The antibody covers a compact patch on a winged helix-turn-helix transcriptional regulator: the exposed face of an arginine-rich helix near the N-terminus, and the loop that follows it. The helix offers long, charged side chains, while the loop offers open backbone, glutamates and a small nonpolar ledge.

Target sequence: MADLDRSRNLWPQIADDLRRRLRSGEWAPGERFPGTVALAAEYGTAQATTQKAVVALRAEGWLRLEVGQGNYVTDTPPDGA

Starting Fv: VH: EVQLQESGAELMKPGASVKISCKATGYTFKDYIMEWIKQRPGHSLEWIGEIYMPSGRTYYNEKVKGKVTFTADASSNTAYMQLSSLTSEDSAVYYCARVNMLQTYWGQGTTLTVSS VL: DIELTQSPATLSVTPGDSVSLSCRASQSISSKLHWYQQKSHESPRLLIKYASKLESGIPSRFSGSGSGTDFTLSINSVETEDFGVYFCQQSFSLQKTFGGGTKLDIK

The predicted pose of the binder on its target:
Amino acid sequence: MADLDRSRNLWPQIADDLRRRLRSGEWAPGERFPGTVALAAEYGTAQATTQKAVVALRAEGWLRLEVGQGNYVTDTPPDGA
Amino acid sequence: EVQLQESGAELMKPGASVKISCKATGYTFKDYIMEWIKQRPGHSLEWIGEIYMPSGRTYYNEKVKGKVTFTADASSNTAYMQLSSLTSEDSAVYYCARVNMLQTYWGQGTTLTVSS
Amino acid sequence: DIELTQSPATLSVTPGDSVSLSCRASQSISSKLHWYQQKSHESPRLLIKYASKLESGIPSRFSGSGSGTDFTLSINSVETEDFGVYFCQQSFSLQKTFGGGTKLDIK
Repeated sequence: MADLDRSRNLWPQIADDLRRRLRSGEWAPGERFPGTVALAAEYGTAQATTQKAVVALRAEGWLRLEVGQGNYVTDTPPDGA
Repeated sequence: EVQLQESGAELMKPGASVKISCKATGYTFKDYIMEWIKQRPGHSLEWIGEIYMPSGRTYYNEKVKGKVTFTADASSNTAYMQLSSLTSEDSAVYYCARVNMLQTYWGQGTTLTVSS
Repeated sequence: DIELTQSPATLSVTPGDSVSLSCRASQSISSKLHWYQQKSHESPRLLIKYASKLESGIPSRFSGSGSGTDFTLSINSVETEDFGVYFCQQSFSLQKTFGGGTKLDIK
């Protein structure tokens, strides 16, 4: 787990750590991604903070939302931008 | 055409330090992970750790903490691994590898020999 | 650390034989097990990702199966270019680990 700098805004740091974990192959394409409650527990932060990180990952193309089921890792990870 | 070109073979004495380089071409260096892997002759592959380029954060195998330091120079698209206080157990081939979801591109390996 | 135990250590076969290589994890790693081939004096090459997904460009005679702790790499009708060492690797945890390898030798 990444060391967070708690003197700075947490959600960009959490998003960055999640991008690293995604790139490292921790989750397969199409796999169910952890929910914001589980992520908040893992990073020691509020659910709203992890929700901001997850929203950013969706906007970047890492995750897709299946309404009523949660987030899933996309089949094609974003490249270079 | 992702390519990773590692520095040449090194012959070193015990107690010295060495810095192995890995020059990357064919992708956006600053957006990915660079991993380092050790393979002693006749042994398996051993994950040494990684540097996450967007933040510069480093993550090390606990067994090598204090032995190894990762750095990078984004202006030259080059990652570095420094090994300190060399012993004969550091004699191995060292690979860099660019990681994106899974390991897909490896350097050619750098052979390090540590002998008296 | 998650230990990966590969068996057998060496497997001697004739081209045309079909073989299976085993990798066992010390704890459940779901399907986050990947297979590499390494030929003499070369860097490793990814064959199978996530237990059973064949990497692009890898011949279909390679296949993978398993989940949890027990995983298998199968090679149907071994060809001469398949001789080398095969490693499993897990990505379930940050502390990535490799198995000890299975050497596939010509009989």

Numbering is sequential along each chain; binder residues are marked heavy or light, and unmarked residues belong to the target. At the start, the heavy chain lies over the helix, with heavy E50 salt-bridged to R20 and heavy I33 against R20, R23 and S24. The light chain meets the loop from G25 to E31. Nothing here is measured: the structures are predictions, and every outcome comes from comparing computed interfaces. The parent sequence always means the best design so far.

## Variant 1: light Y50F

When light Y50F is applied, predicted binding should stay about the same. The tyrosine hydrogen-bonds to the backbone of G25 and W27 and rests on W27, A28 and P29. Phenylalanine gives up the bonds but keeps the packing, so the hydroxyl seems to add little. The parent sequence stands.

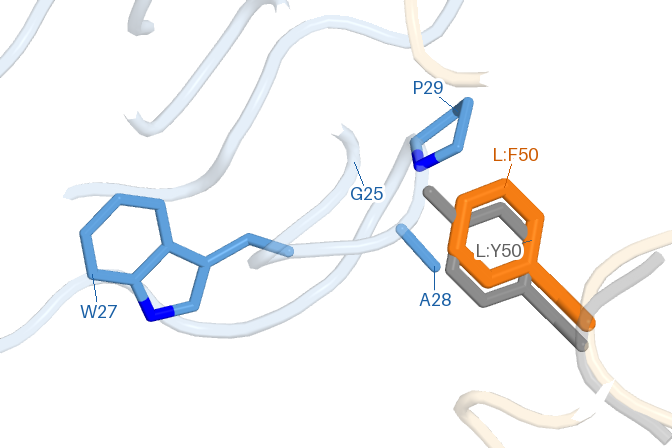
Light Y50F beside G25, W27, A28 and P29, with the old side chain gray, the new one orange and target residues blue. Only one of the repeated predictions is pictured each time, with dashes for its possible hydrogen bonds; the discussion ignores those that don't recur across predictions.

## Variant 2: light Y50Q

Taken alone, light Y50Q is predicted to bind far less tightly than the parent sequence. The complex cannot be placed reliably, so the new contacts are unknown. Since phenylalanine is tolerated, the ledge probably needs a flat ring, which flexible, polar glutamine cannot supply. Tyrosine stays.

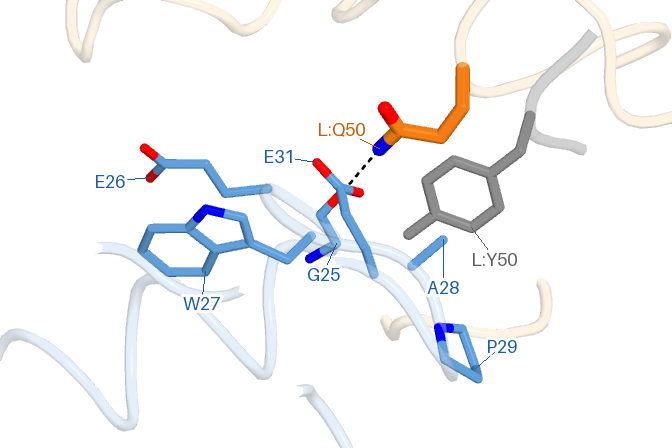
Light Y50Q with target residues G25 through P29 and E31.

## Variant 3: heavy N100D/light L94S

The heavy N100D/light L94S variant is modelled to engage the target more strongly than the parent sequence. In CDR-H3, aspartate turns a hydrogen bond with R23 into a salt bridge. In CDR-L3, a leucine that only grazes R20 becomes a serine bonded to E26. Heavy E50 also gains a hydrogen bond to S24, and heavy Y59 reaches A2 and D17. Both substitutions plausibly suit this charged surface, though their shares cannot be separated. Both are carried forward.

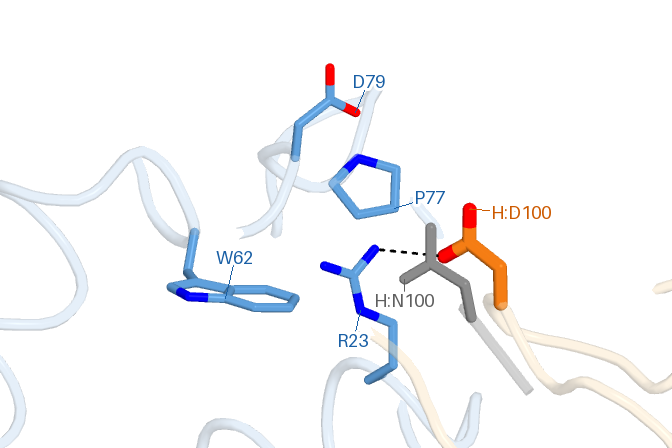
Heavy N100D with R23, W62, P77 and D79.

## Variant 4: heavy Y32M/light S94N

There is reason to expect that heavy Y32M/light S94N weakens binding. Methionine finds no lasting contact where the tyrosine lies against R23, and asparagine drops the serine's bond to E26, merely brushing R20. Neighbors rearrange too: heavy D31 gains a salt bridge to R23, while heavy Y52 loses R19 and heavy S55 loses D16. Either substitution could be responsible, and neither is kept.

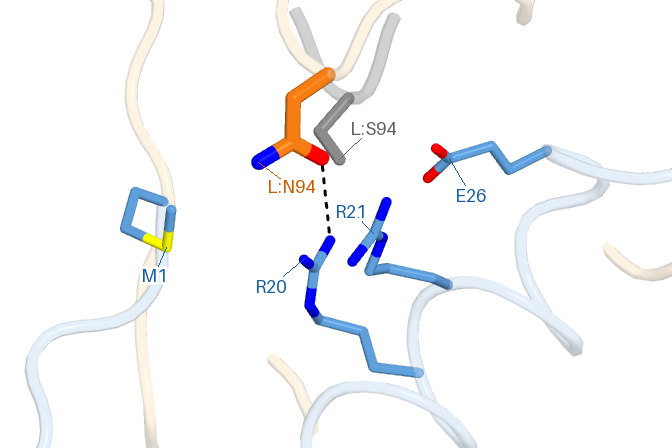
Light S94N with M1, R20, R21 and E26.

## Variant 5: heavy Y59W/light F92Y

In terms of predicted binding, heavy Y59W/light F92Y is a step backward. Tryptophan still covers A2 and R20 but lacks the tyrosine's hydrogen bond to D17. Light position 92 only skims E26 with either ring. The visible change is in CDR-H2, where the larger indole may fit less well, but the pairing leaves the cause open. The parent sequence is retained.

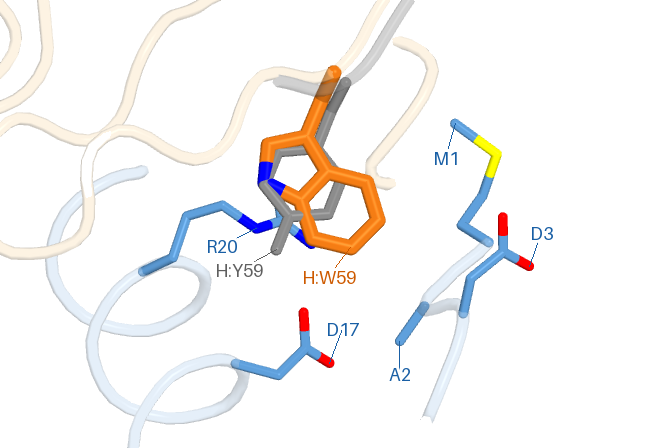
Heavy Y59W with M1, A2, D3, D17 and R20.

## Variant 6: light F92M

With light F92M applied, modelled binding should persist essentially unchanged. Methionine, like phenylalanine, hardly reaches E26, which suggests a rim position with no particular need for a ring. The substitution is not adopted.

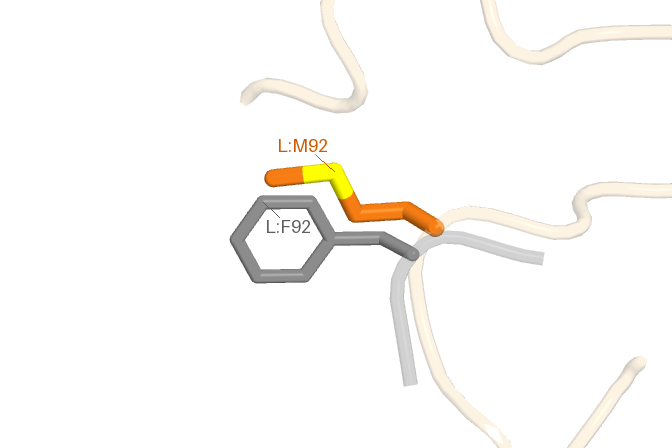
Light F92M, with no target residue near enough to draw.

## Variant 7: heavy S55R/light K32N

As a pair, heavy S55R/light K32N is expected to bind less tightly than the parent sequence. Arginine replaces the serine's hydrogen bond to D16 with a salt bridge and packing. Asparagine keeps the lysine's bond to the E26 backbone but loses both the packing there and the salt bridge to E31. Heavy E50 also lets go of S24, and heavy Y52 of R19. Losing the long, positive lysine may outweigh the new charge pair, or the arginine may disturb its neighbors. Both are dropped.

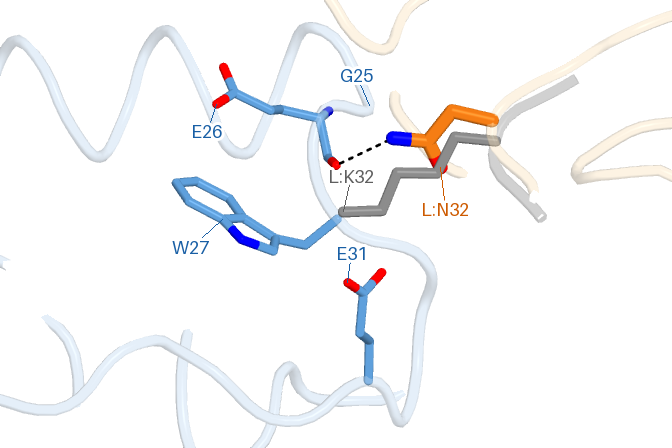
Light K32N with G25, E26, W27 and E31.

## Variant 8: heavy I33V

The heavy I33V variant is computed to engage the target more strongly than the parent sequence. Isoleucine touches R20, R23 and S24, whereas valine, a carbon shorter, touches only R23. Around it, heavy R57 settles against D17, light K96 against S24, and heavy Y59 trades its bond to D17 for one to the M1 backbone. Perhaps less bulk lets the surrounding loops seat better on the helix. Valine joins the parent sequence.

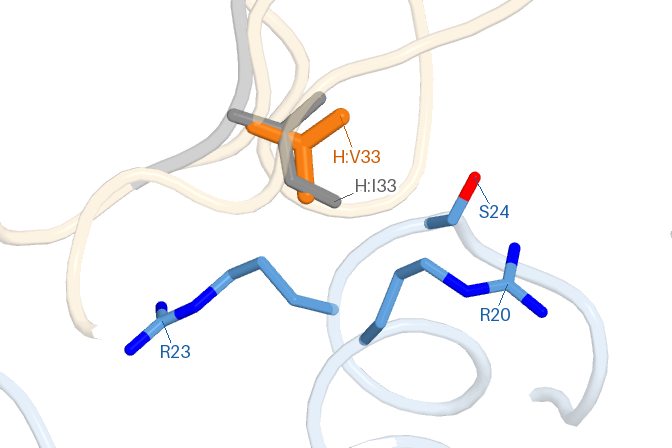
Heavy I33V with R20, R23 and S24.

## Variant 9: light S30G

We can expect light S30G to make binding neither stronger nor weaker. Neither residue holds a contact with the target. Some heavy-chain contacts lapse, including heavy Y32 on R23 and the bond from heavy Y59 to M1, apparently at little cost. Serine remains.

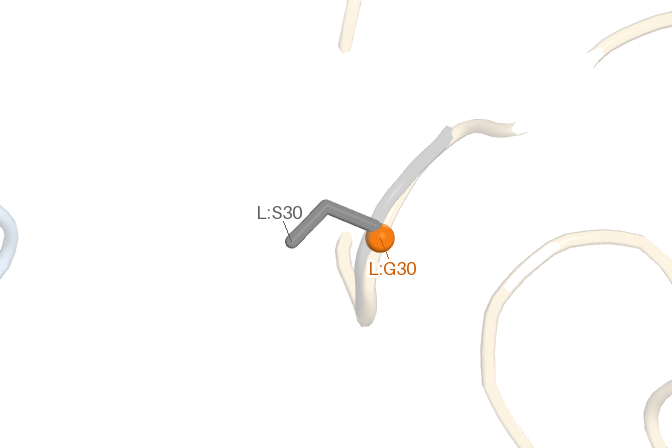
Light S30G, with no target residue within drawing range.

## Variant 10: heavy Y52W

For predicted binding, heavy Y52W is a large step backward. Tyrosine lies along D16, R19 and R20; tryptophan sits instead on R20, R21 and S24, and the binder shifts. Heavy R57 finds a salt bridge to D3, but heavy V33 leaves R23 and heavy D31 leaves G80. The indole is probably too bulky for the tyrosine's place on the helix. The parent sequence stands.

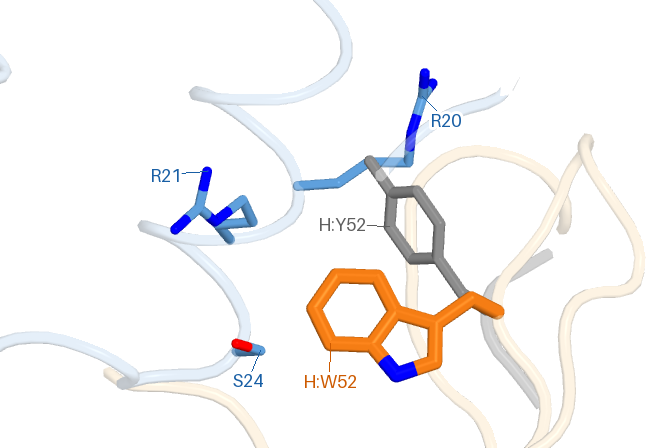
Heavy Y52W with R20, R21 and S24, the old binder laid onto the new pose.

## Variant 11: heavy M101G

When heavy M101G is applied, the computed grip on the target should hold about level. Methionine's packing against G25 and P29 disappears, but the main-chain hydrogen bond to R23 survives and glycine adds another to the G25 backbone. Backbone pairing may compensate for the missing side chain. Methionine is kept.

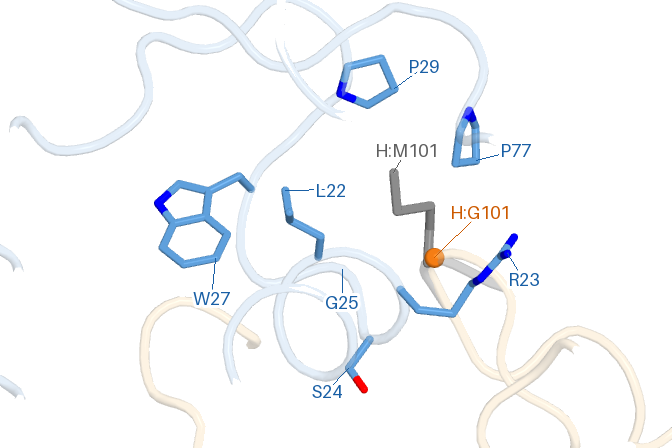
Heavy M101G with target residues including R23, S24, G25 and P29.

## Variant 12: heavy E50I/Y59F

Taken together, heavy E50I/Y59F is predicted to bind far less tightly than the parent sequence. In the parent, the glutamate bridges to R20 and bonds to S24, while the tyrosine bonds to the M1 backbone and covers M1, A2 and R20. The variant yields no trustworthy arrangement to compare. Leaving R20 facing a nonpolar isoleucine is the likelier cause, although neither substitution is tested separately. Both are discarded.

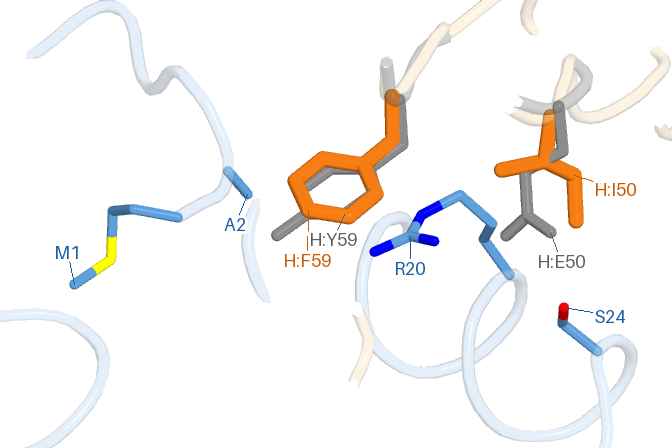
Heavy E50I/Y59F with M1, A2, R20 and S24, the variant laid onto the earlier design's pose.

## Variant 13: heavy F29S

The heavy F29S variant engages the target more strongly than the parent sequence in the prediction. Phenylalanine makes no stable target contact, whereas serine hydrogen-bonds to the backbone of G80 in the C-terminal tail. Heavy D31 leaves G80 and salt-bridges R23, heavy V33 gains R20 and heavy M101 gains W62, while heavy Y32 comes off R23. The small polar residue may help both directly and by letting CDR-H1 resettle. It is carried forward.

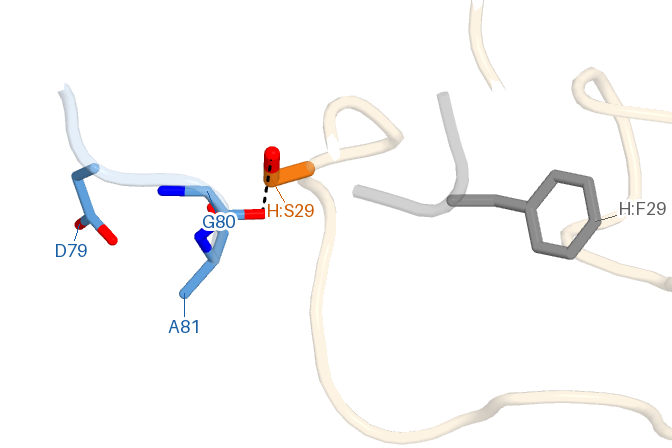
Heavy F29S with D79, G80 and A81, the old binder laid onto the new pose.

## Variant 14: heavy R98Q/light F92L

There is reason to expect that heavy R98Q/light F92L leaves binding much as it is. Glutamine loses the arginine's bond to the G80 backbone, and leucine stays as marginal to E26 as phenylalanine. Light S94 switches from E26 to R20, and new packing by heavy D31 on G80 and heavy M101 on R23 may offset the loss. Neither substitution is kept.

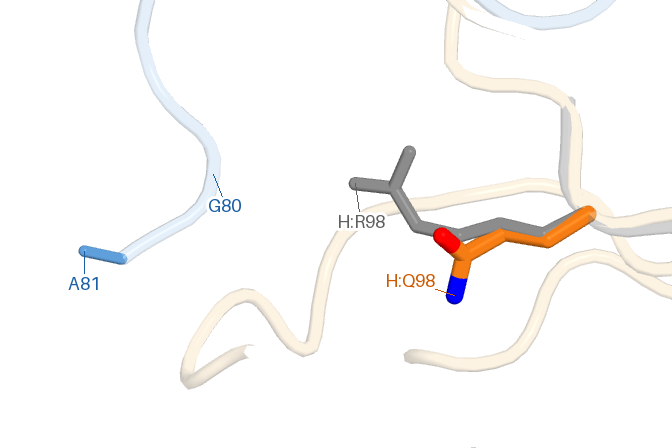
Heavy R98Q with G80 and A81.

## Variant 15: heavy E35D

In terms of modelled binding, heavy E35D is neither a gain nor a loss. Glutamate just brushes S24, the shorter aspartate falls out of reach, and light K96 loses its packing there. These contacts appear to matter little, and the parent sequence is unchanged.

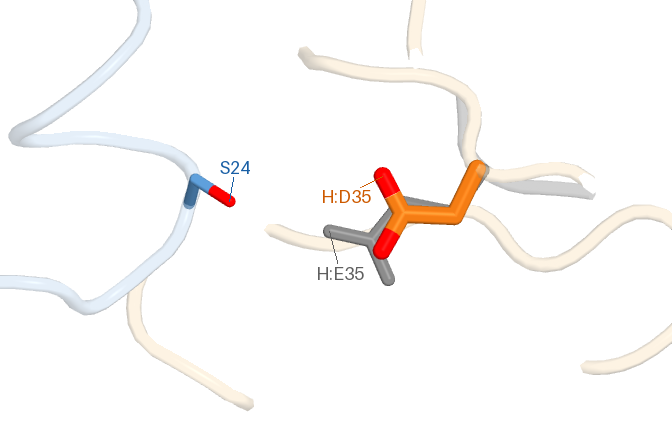
Heavy E35D with S24.

## What the target wants

The best design carries heavy F29S/I33V/N100D and light L94S. It is predicted to bind far better than the start, with a confidently modelled interface.

Final Fv: VH: EVQLQESGAELMKPGASVKISCKATGYTSKDYVMEWIKQRPGHSLEWIGEIYMPSGRTYYNEKVKGKVTFTADASSNTAYMQLSSLTSEDSAVYYCARVDMLQTYWGQGTTLTVSS VL: DIELTQSPATLSVTPGDSVSLSCRASQSISSKLHWYQQKSHESPRLLIKYASKLESGIPSRFSGSGSGTDFTLSINSVETEDFGVYFCQQSFSSQKTFGGGTKLDIK

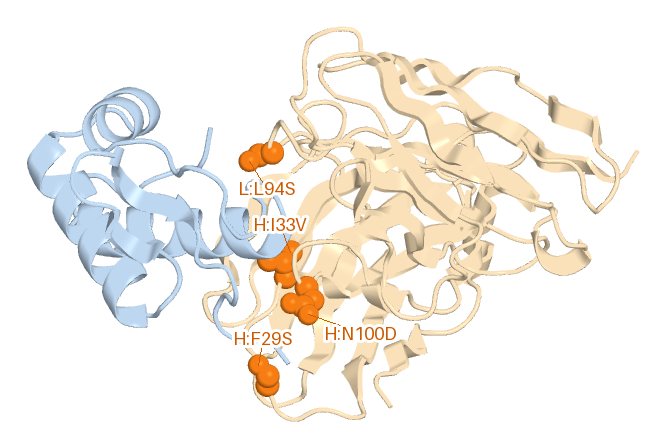
The final complex, with the target pale blue, the binder pale orange and side chains that differ from the start as orange spheres.

Along the helix, the predictions favor acidic side chains facing the arginines: heavy E50 at R20, and heavy D31 at R23. Heavy D100 bridges to R23 when introduced, but that contact is not evident in the final model. They also favor modest bulk, with valine over isoleucine at heavy 33, tyrosine over tryptophan at heavy 52, and serine over phenylalanine at heavy 29, near the target's tail.

Along the loop, they favor an aromatic ring at light 50, with or without its hydroxyl. Paired substitutions suggest, less firmly, a lysine at light 32 to reach E31 and a serine at light 94 for E26. Heavy 101 holds R23 through its backbone and can spare its side chain, while light 30, light 92 and heavy 35 have some latitude.

The predictions argue most strongly against crowding the helix at heavy 52, replacing the ring at light 50 with a flexible polar group, and removing the heavy E50 charge together with the heavy Y59 hydroxyl.